Researcher: The target is a nuclear transport factor 2 family protein from Hyphomicrobiales.

Target sequence: MALRDIWADYESAWAQTDPNKRSDALRRTLDGTFVYVDPNIRTEGHEQLSQYIGELQKNIPGMRVITRSFAEHHGSCLVNWTLEDGQDNAVAAGVTCGECGANGLLLKASVFYGSPAS

Starting nanobody, numbered sequentially: QVQLVESGGGLVQAGGSLRLSCAASGSINYIPSMGWYRQAPGKERELVAAIKNNGDTEYADSVKGRFTISRDNAKNTVYLQMNSLKPEDTAVYYCNFYALIIEGGKIKFEDYWGKGTPVTVSS

Folding the sequences together gives this model.
Amino acid sequence: MALRDIWADYESAWAQTDPNKRSDALRRTLDGTFVYVDPNIRTEGHEQLSQYIGELQKNIPGMRVITRSFAEHHGSCLVNWTLEDGQDNAVAAGVTCGECGANGLLLKASVFYGSPAS
Amino acid sequence: QVQLVESGGGLVQAGGSLRLSCAASGSINYIPSMGWYRQAPGKERELVAAIKNNGDTEYADSVKGRFTISRDNAKNTVYLQMNSLKPEDTAVYYCNFYALIIEGGKIKFEDYWGKGTPVTVSS
């Protein structure tokens, strides 16, 4: 499976409101040692990330992550994305650097939101 | 910094109407919820009405059918149309935004409050 396809499947978890289906998507795409990092939080494994996604969804009904560009090399990817709610309102944008392991599962996602305030 | 400014309060006779508005200044990325609270002397602050970004509304039982909340996302403004006012509606009314800001590269969800606008309903 190509890294783009694994990443797209991982991204789908961010829109999944059923905690069981969300956890299933995370388990099939993320290594058990997966690390998620953004400016607010660092999570390890599937459960912490699933809980964090669920908390964001409470405040952003219909939340989904939309890939705007995708580049990859040697098991790393650089993804420009936008975050939208269920009414297509822009909520945030950012860049994520992803790393994939030899087993075809994601090992790390490092997230940066938009530009810093001037 | 985010700052909320209320307007539209004042003195009104029972049965009358008032329209409150509250606008935000400053940099806000997304506002999941806007609302109005009120506090009468000697009482705790209570929710009057709230409106989510998807349009869902919530009202206190005491105001249902008389008050209408609405929001203008382009202006970051919330409104409260208060009809059929009663002396029991006398209170200081506060607007509240639960807002997302991006500051220093971090996402923050925070409550912002206005200073309050007095509403007095006379018999």

Modeller: All structures and binding effects here are computed predictions, not laboratory measurements.

Researcher: In the first round, is the binder's Gly105Gln variant predicted to bind worse?

Modeller: No, far better. Gly105, in CDR3, only grazes target Pro39 and Tyr113. Glutamine packs against both, reaches target Phe112 and hydrogen-bonds to the Tyr113 backbone. Binder Ile102 and Ile107 gain contacts, though Lys106 loses one. The long amide side chain probably anchors the loop to the target's strand. This variant becomes the reference, the best design so far.

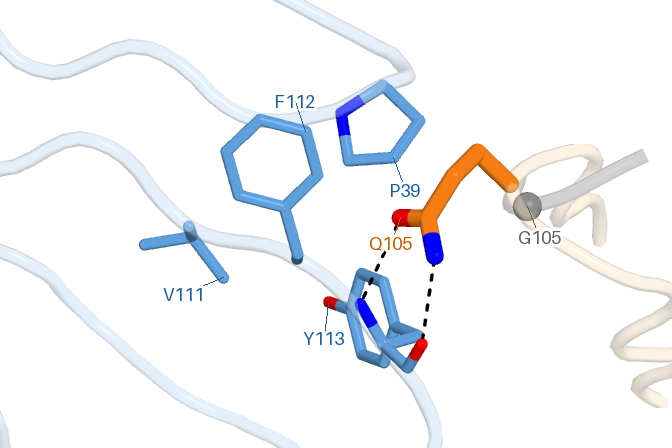
Gly105Gln beside target Pro39, Phe112 and Tyr113, with the old side chain gray, the new one orange and target residues blue. Throughout, dashed lines are the polar contacts of just the one model drawn; the text follows the consensus of the predictions, so the two can differ.

Researcher: Is Tyr30Arg predicted to improve on the reference?

Modeller: No, it's a large step backward. Tyr30, in CDR1, lies against target Ile60, Asp85 and Val91 and hydrogen-bonds to Asp85. The arginine variant has no reliable modelled placement, so its contacts can't explain the loss.

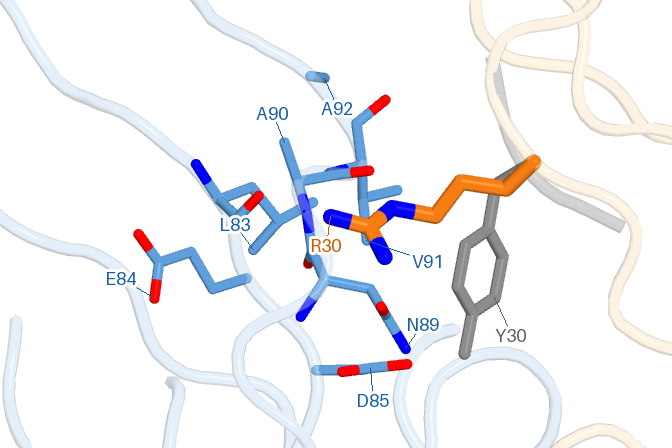
Tyr30Arg laid onto the earlier design's pose, near target Asp85 and Val91.

Researcher: Would Tyr98Ser be expected to raise or lower binding?

Modeller: Lower it, by a lot. Tyr98, in CDR3, merely brushes target Asn59, and serine makes no lasting contact. So small a change at the interface hardly explains the drop; perhaps the ring supports the binder's own loop.

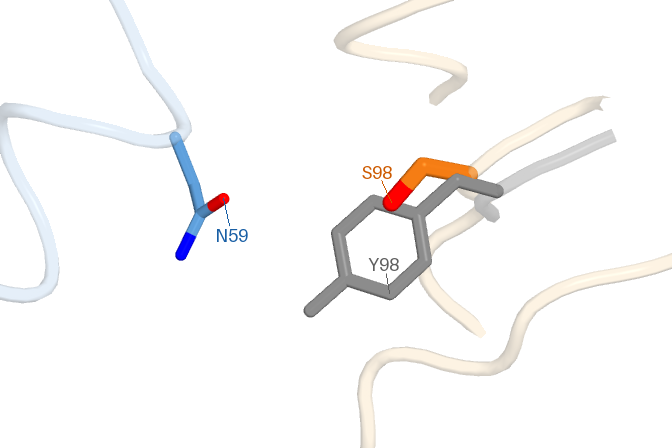
Tyr98Ser near target Asn59.

Researcher: Going by the predictions, should Pro32Asn be avoided?

Modeller: No, it boosts predicted binding. Pro32, in CDR1, has only slight contact with target Asn59, on a helix. Asparagine, which unlike proline can donate hydrogen bonds, makes one to that residue's backbone. Binder Tyr98 now also packs against Asn59 and hydrogen-bonds to it. The reference takes on Asn32 alongside Gln105.

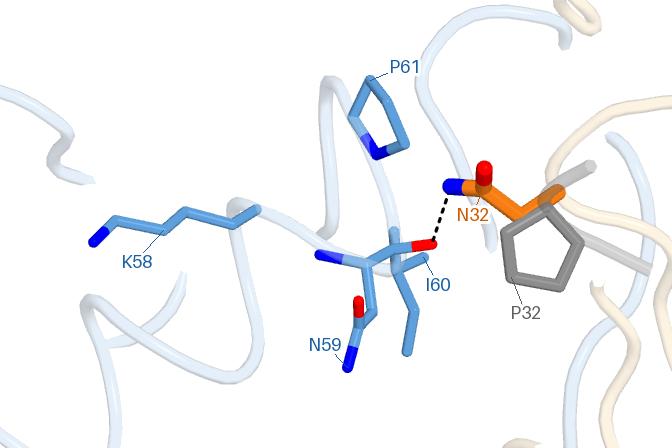
Pro32Asn beside target Lys58, Asn59, Ile60 and Pro61.

Researcher: Is the Gln105Gly variant expected to bind worse?

Modeller: Yes, far worse. Reverting to glycine gives up target Phe112 and the bond to the Tyr113 backbone, and binder Ile107 slips off target Pro39. Glutamine still matters with Asn32 present.

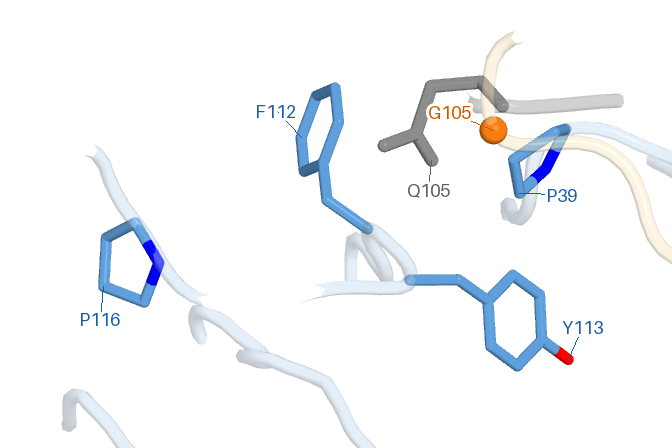
Gln105Gly near target Pro39, Phe112 and Tyr113.

Researcher: Does Ile102Tyr count as a predicted improvement?

Modeller: No, a step backward. Ile102, in CDR3, sits against target Ala92 and Tyr113; tyrosine keeps only Tyr113. Binder Gln105 also loses target Phe112 and its bond to the target backbone. The bulkier ring may shift the loop, and new contacts from binder Lys106 apparently don't compensate.

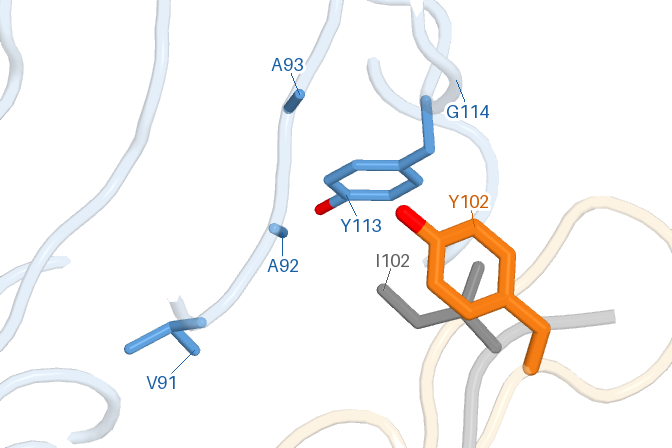
Ile102Tyr near target Ala92 and Tyr113.

Researcher: Which way would Ile107Leu + Glu110Asp be expected to move binding?

Modeller: Neither way, most likely, so the reference stays. Both are in CDR3. Ile107 packs against target Pro39 and Tyr113 and has a backbone hydrogen bond with target Asn40. Leucine keeps Tyr113 and rests against Asn40, but loses Pro39 and the bond. Neither acidic residue at binder position 110 holds a contact. The pair's separate effects can't be told apart here.

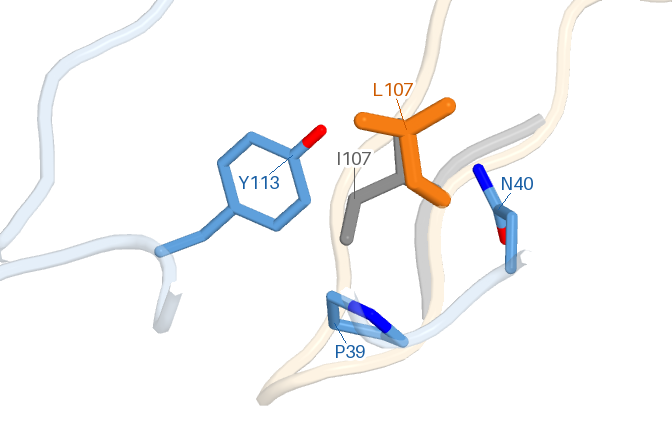
Ile107Leu near target Pro39, Asn40 and Tyr113.

Researcher: Do the predictions argue against Gln105Met?

Modeller: Yes, predicted binding drops sharply. Methionine still reaches target Pro39 and Phe112, but loses both the packing and the hydrogen bond with Tyr113. It is about as long as glutamine but has no amide, which suggests length alone is not enough.

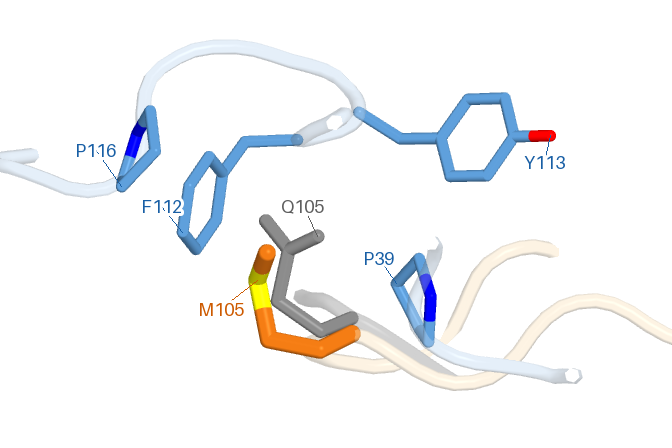
Gln105Met beside target Pro39, Phe112 and Tyr113.

Researcher: Is Asn53Tyr + Ile101Thr predicted to bind worse?

Modeller: No, better. In CDR2, Asn53's hydrogen bond to target Asp85 gives way to a tyrosine packed against target Pro61, and aromatic rings often suit proline. Position 101, in CDR3, has no stable contact before or after. Binder Asn29 gains a hydrogen bond to the backbone of target Val91, while binder Tyr30 loses its bond to Asp85. Neither mutation can be credited alone, and both enter the reference.

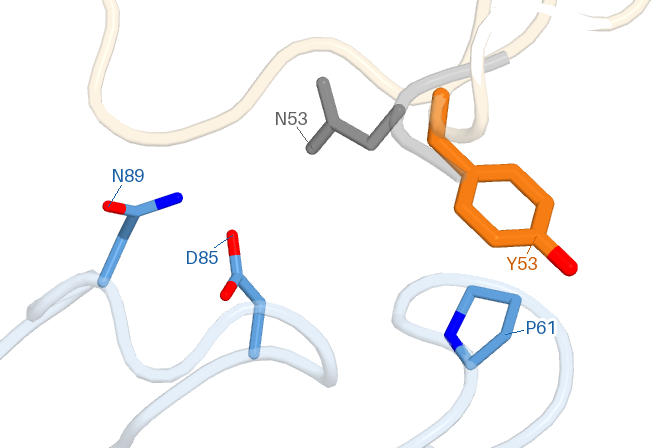
Asn53Tyr near target Pro61, Asp85 and Asn89.

Researcher: Is Ile102Arg + Ile107Leu expected to be an improvement?

Modeller: No, a large setback. Arg102 keeps isoleucine's contact with target Tyr113, bonds to its backbone and reaches target Gly114. Leu107 gains a backbone hydrogen bond with target Asn40 but leaves target Pro39, and binder Tyr98 loses its bond to target Asn59. The new bonds apparently don't cover the costs, though the blame can't be assigned from this pair.

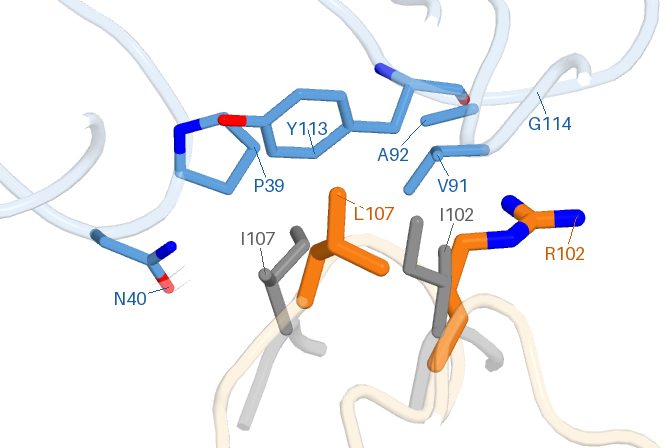
Ile102Arg + Ile107Leu near target Pro39, Asn40, Tyr113 and Gly114.

Researcher: Would Ile107Leu alone be expected to raise or lower binding?

Modeller: Lower it. Leucine holds target Tyr113 but again misses Pro39, which isoleucine's branching nearer the backbone may suit better. The cost seems to depend on context, since leucine paired with Glu110Asp comes out even against the earlier reference. The drop is also smaller than with Ile102Arg included, suggesting arginine adds a penalty.

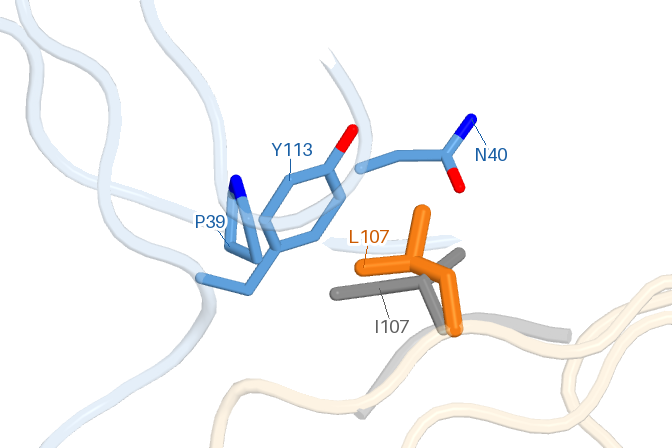
Ile107Leu beside target Pro39, Asn40 and Tyr113.

Researcher: On predicted binding, is Gln105Asn one to avoid?

Modeller: Yes, it falls steeply. Asparagine keeps the amide but is one carbon shorter, and contacts only target Pro39, missing Phe112 and Tyr113. Taken with glycine and methionine, this suggests the position needs both reach and a hydrogen-bonding tip.

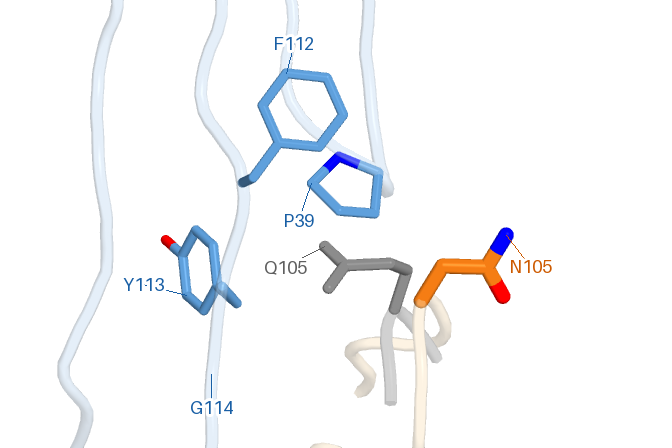
Gln105Asn near target Pro39, Phe112 and Tyr113.

Researcher: Is the Leu100Ile variant modelled as binding worse?

Modeller: Yes, much worse. Leu100, in CDR3, just skims target Ile60 and Val91, whereas isoleucine packs against Ile60. Binder Tyr30 and Tyr53 gain contacts with target Asp85, but binder Asn29 loses its bond to target Val91, and binder Ile107 trades target Pro39 for Asn40. The altered branching may reposition the loops.

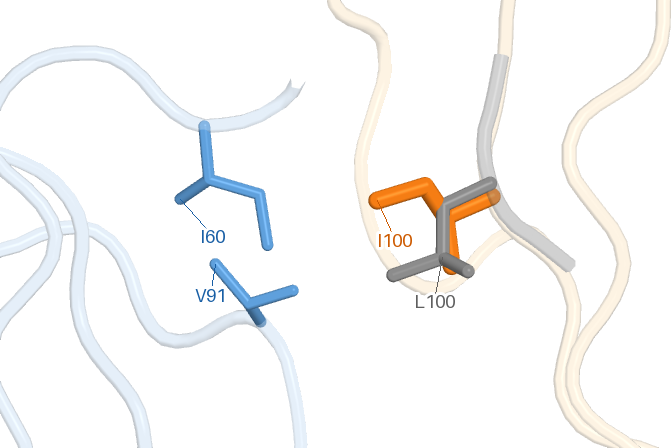
Leu100Ile near target Ile60 and Val91.

Researcher: Is Tyr30Arg a predicted improvement on the current reference?

Modeller: No, again a large step backward. This time arginine has a modelled position: it keeps tyrosine's contacts with target Ile60 and Val91, forms a salt bridge with Asp85 and bonds to the Asn59 backbone. Binder Tyr53 leaves target Pro61 for a hydrogen bond to Asn89. These contacts don't readily explain the loss, but a flat ring may suit this partly hydrophobic patch better than a flexible, charged chain.

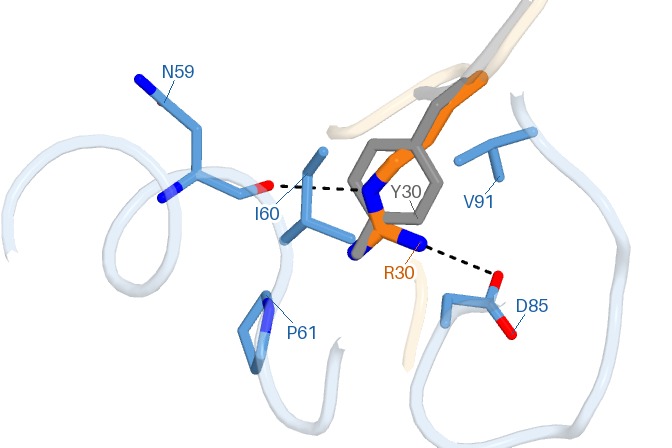
Tyr30Arg among target Asn59, Ile60, Asp85 and Val91.

Researcher: Should we expect Asn32Thr to raise or lower binding?

Modeller: Lower it. Threonine keeps the hydrogen bond to the backbone of target Asn59 and adds packing there. However, binder Tyr98 loses its bond to Asn59, and binder Tyr53 again swaps target Pro61 for Asn89. Asparagine's advantage over both threonine and proline may lie partly in how it accommodates its neighbours.

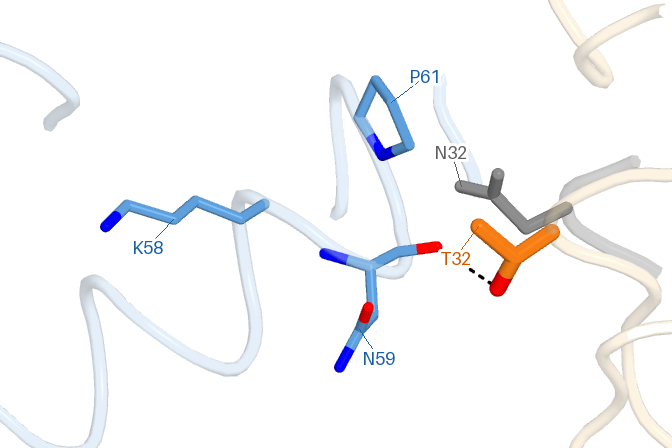
Asn32Thr beside target Lys58, Asn59 and Pro61.

Researcher: Which design comes out best overall?

Modeller: The one carrying Pro32Asn + Asn53Tyr + Ile101Thr + Gly105Gln. It is predicted to bind far better than the start, with a confidently modelled interface.

Its sequence: QVQLVESGGGLVQAGGSLRLSCAASGSINYINSMGWYRQAPGKERELVAAIKYNGDTEYADSVKGRFTISRDNAKNTVYLQMNSLKPEDTAVYYCNFYALTIEGQKIKFEDYWGKGTPVTVSS

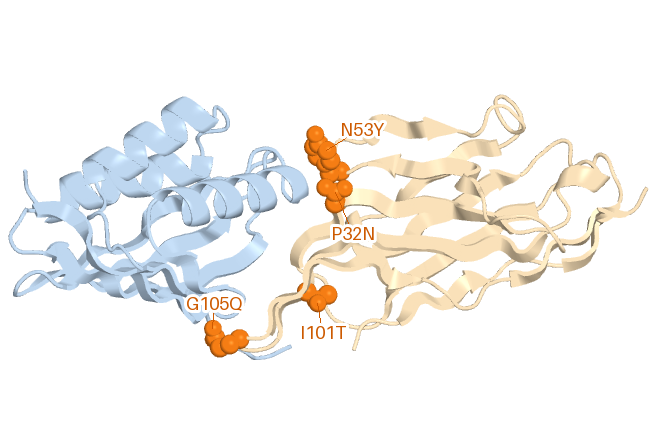
The final complex, with the target pale blue, the binder pale orange and side chains that differ from the start as orange spheres.

Researcher: So what does this target want from a binder?

Modeller: Around target Pro39, Phe112 and Tyr113, the predictions favor a long amide at binder position 105 that both packs and bonds to the backbone, flanked by isoleucines at 102 and 107.

Around target Asn59 and Ile60, they favor the binder's small polar Asn32 and aromatic Tyr98, with leucine kept at 100. Binder Phe109 also packs here, though no round varies it.

Across target Ile60, Asp85 and Val91, they favor binder Tyr30, with Asn29 bonding to the Val91 backbone. Binder Tyr53 covers target Pro61, but is supported only together with Thr101.

They disfavor shortening binder position 105 or removing its amide, arginine at 30, tyrosine and probably arginine at 102, and serine at 98. Even conservative swaps, such as Leu100Ile, Asn32Thr or Ile107Leu alone, lower predicted binding. A new hydrogen bond or salt bridge is no guarantee of a gain, so check what the neighbouring residues lose.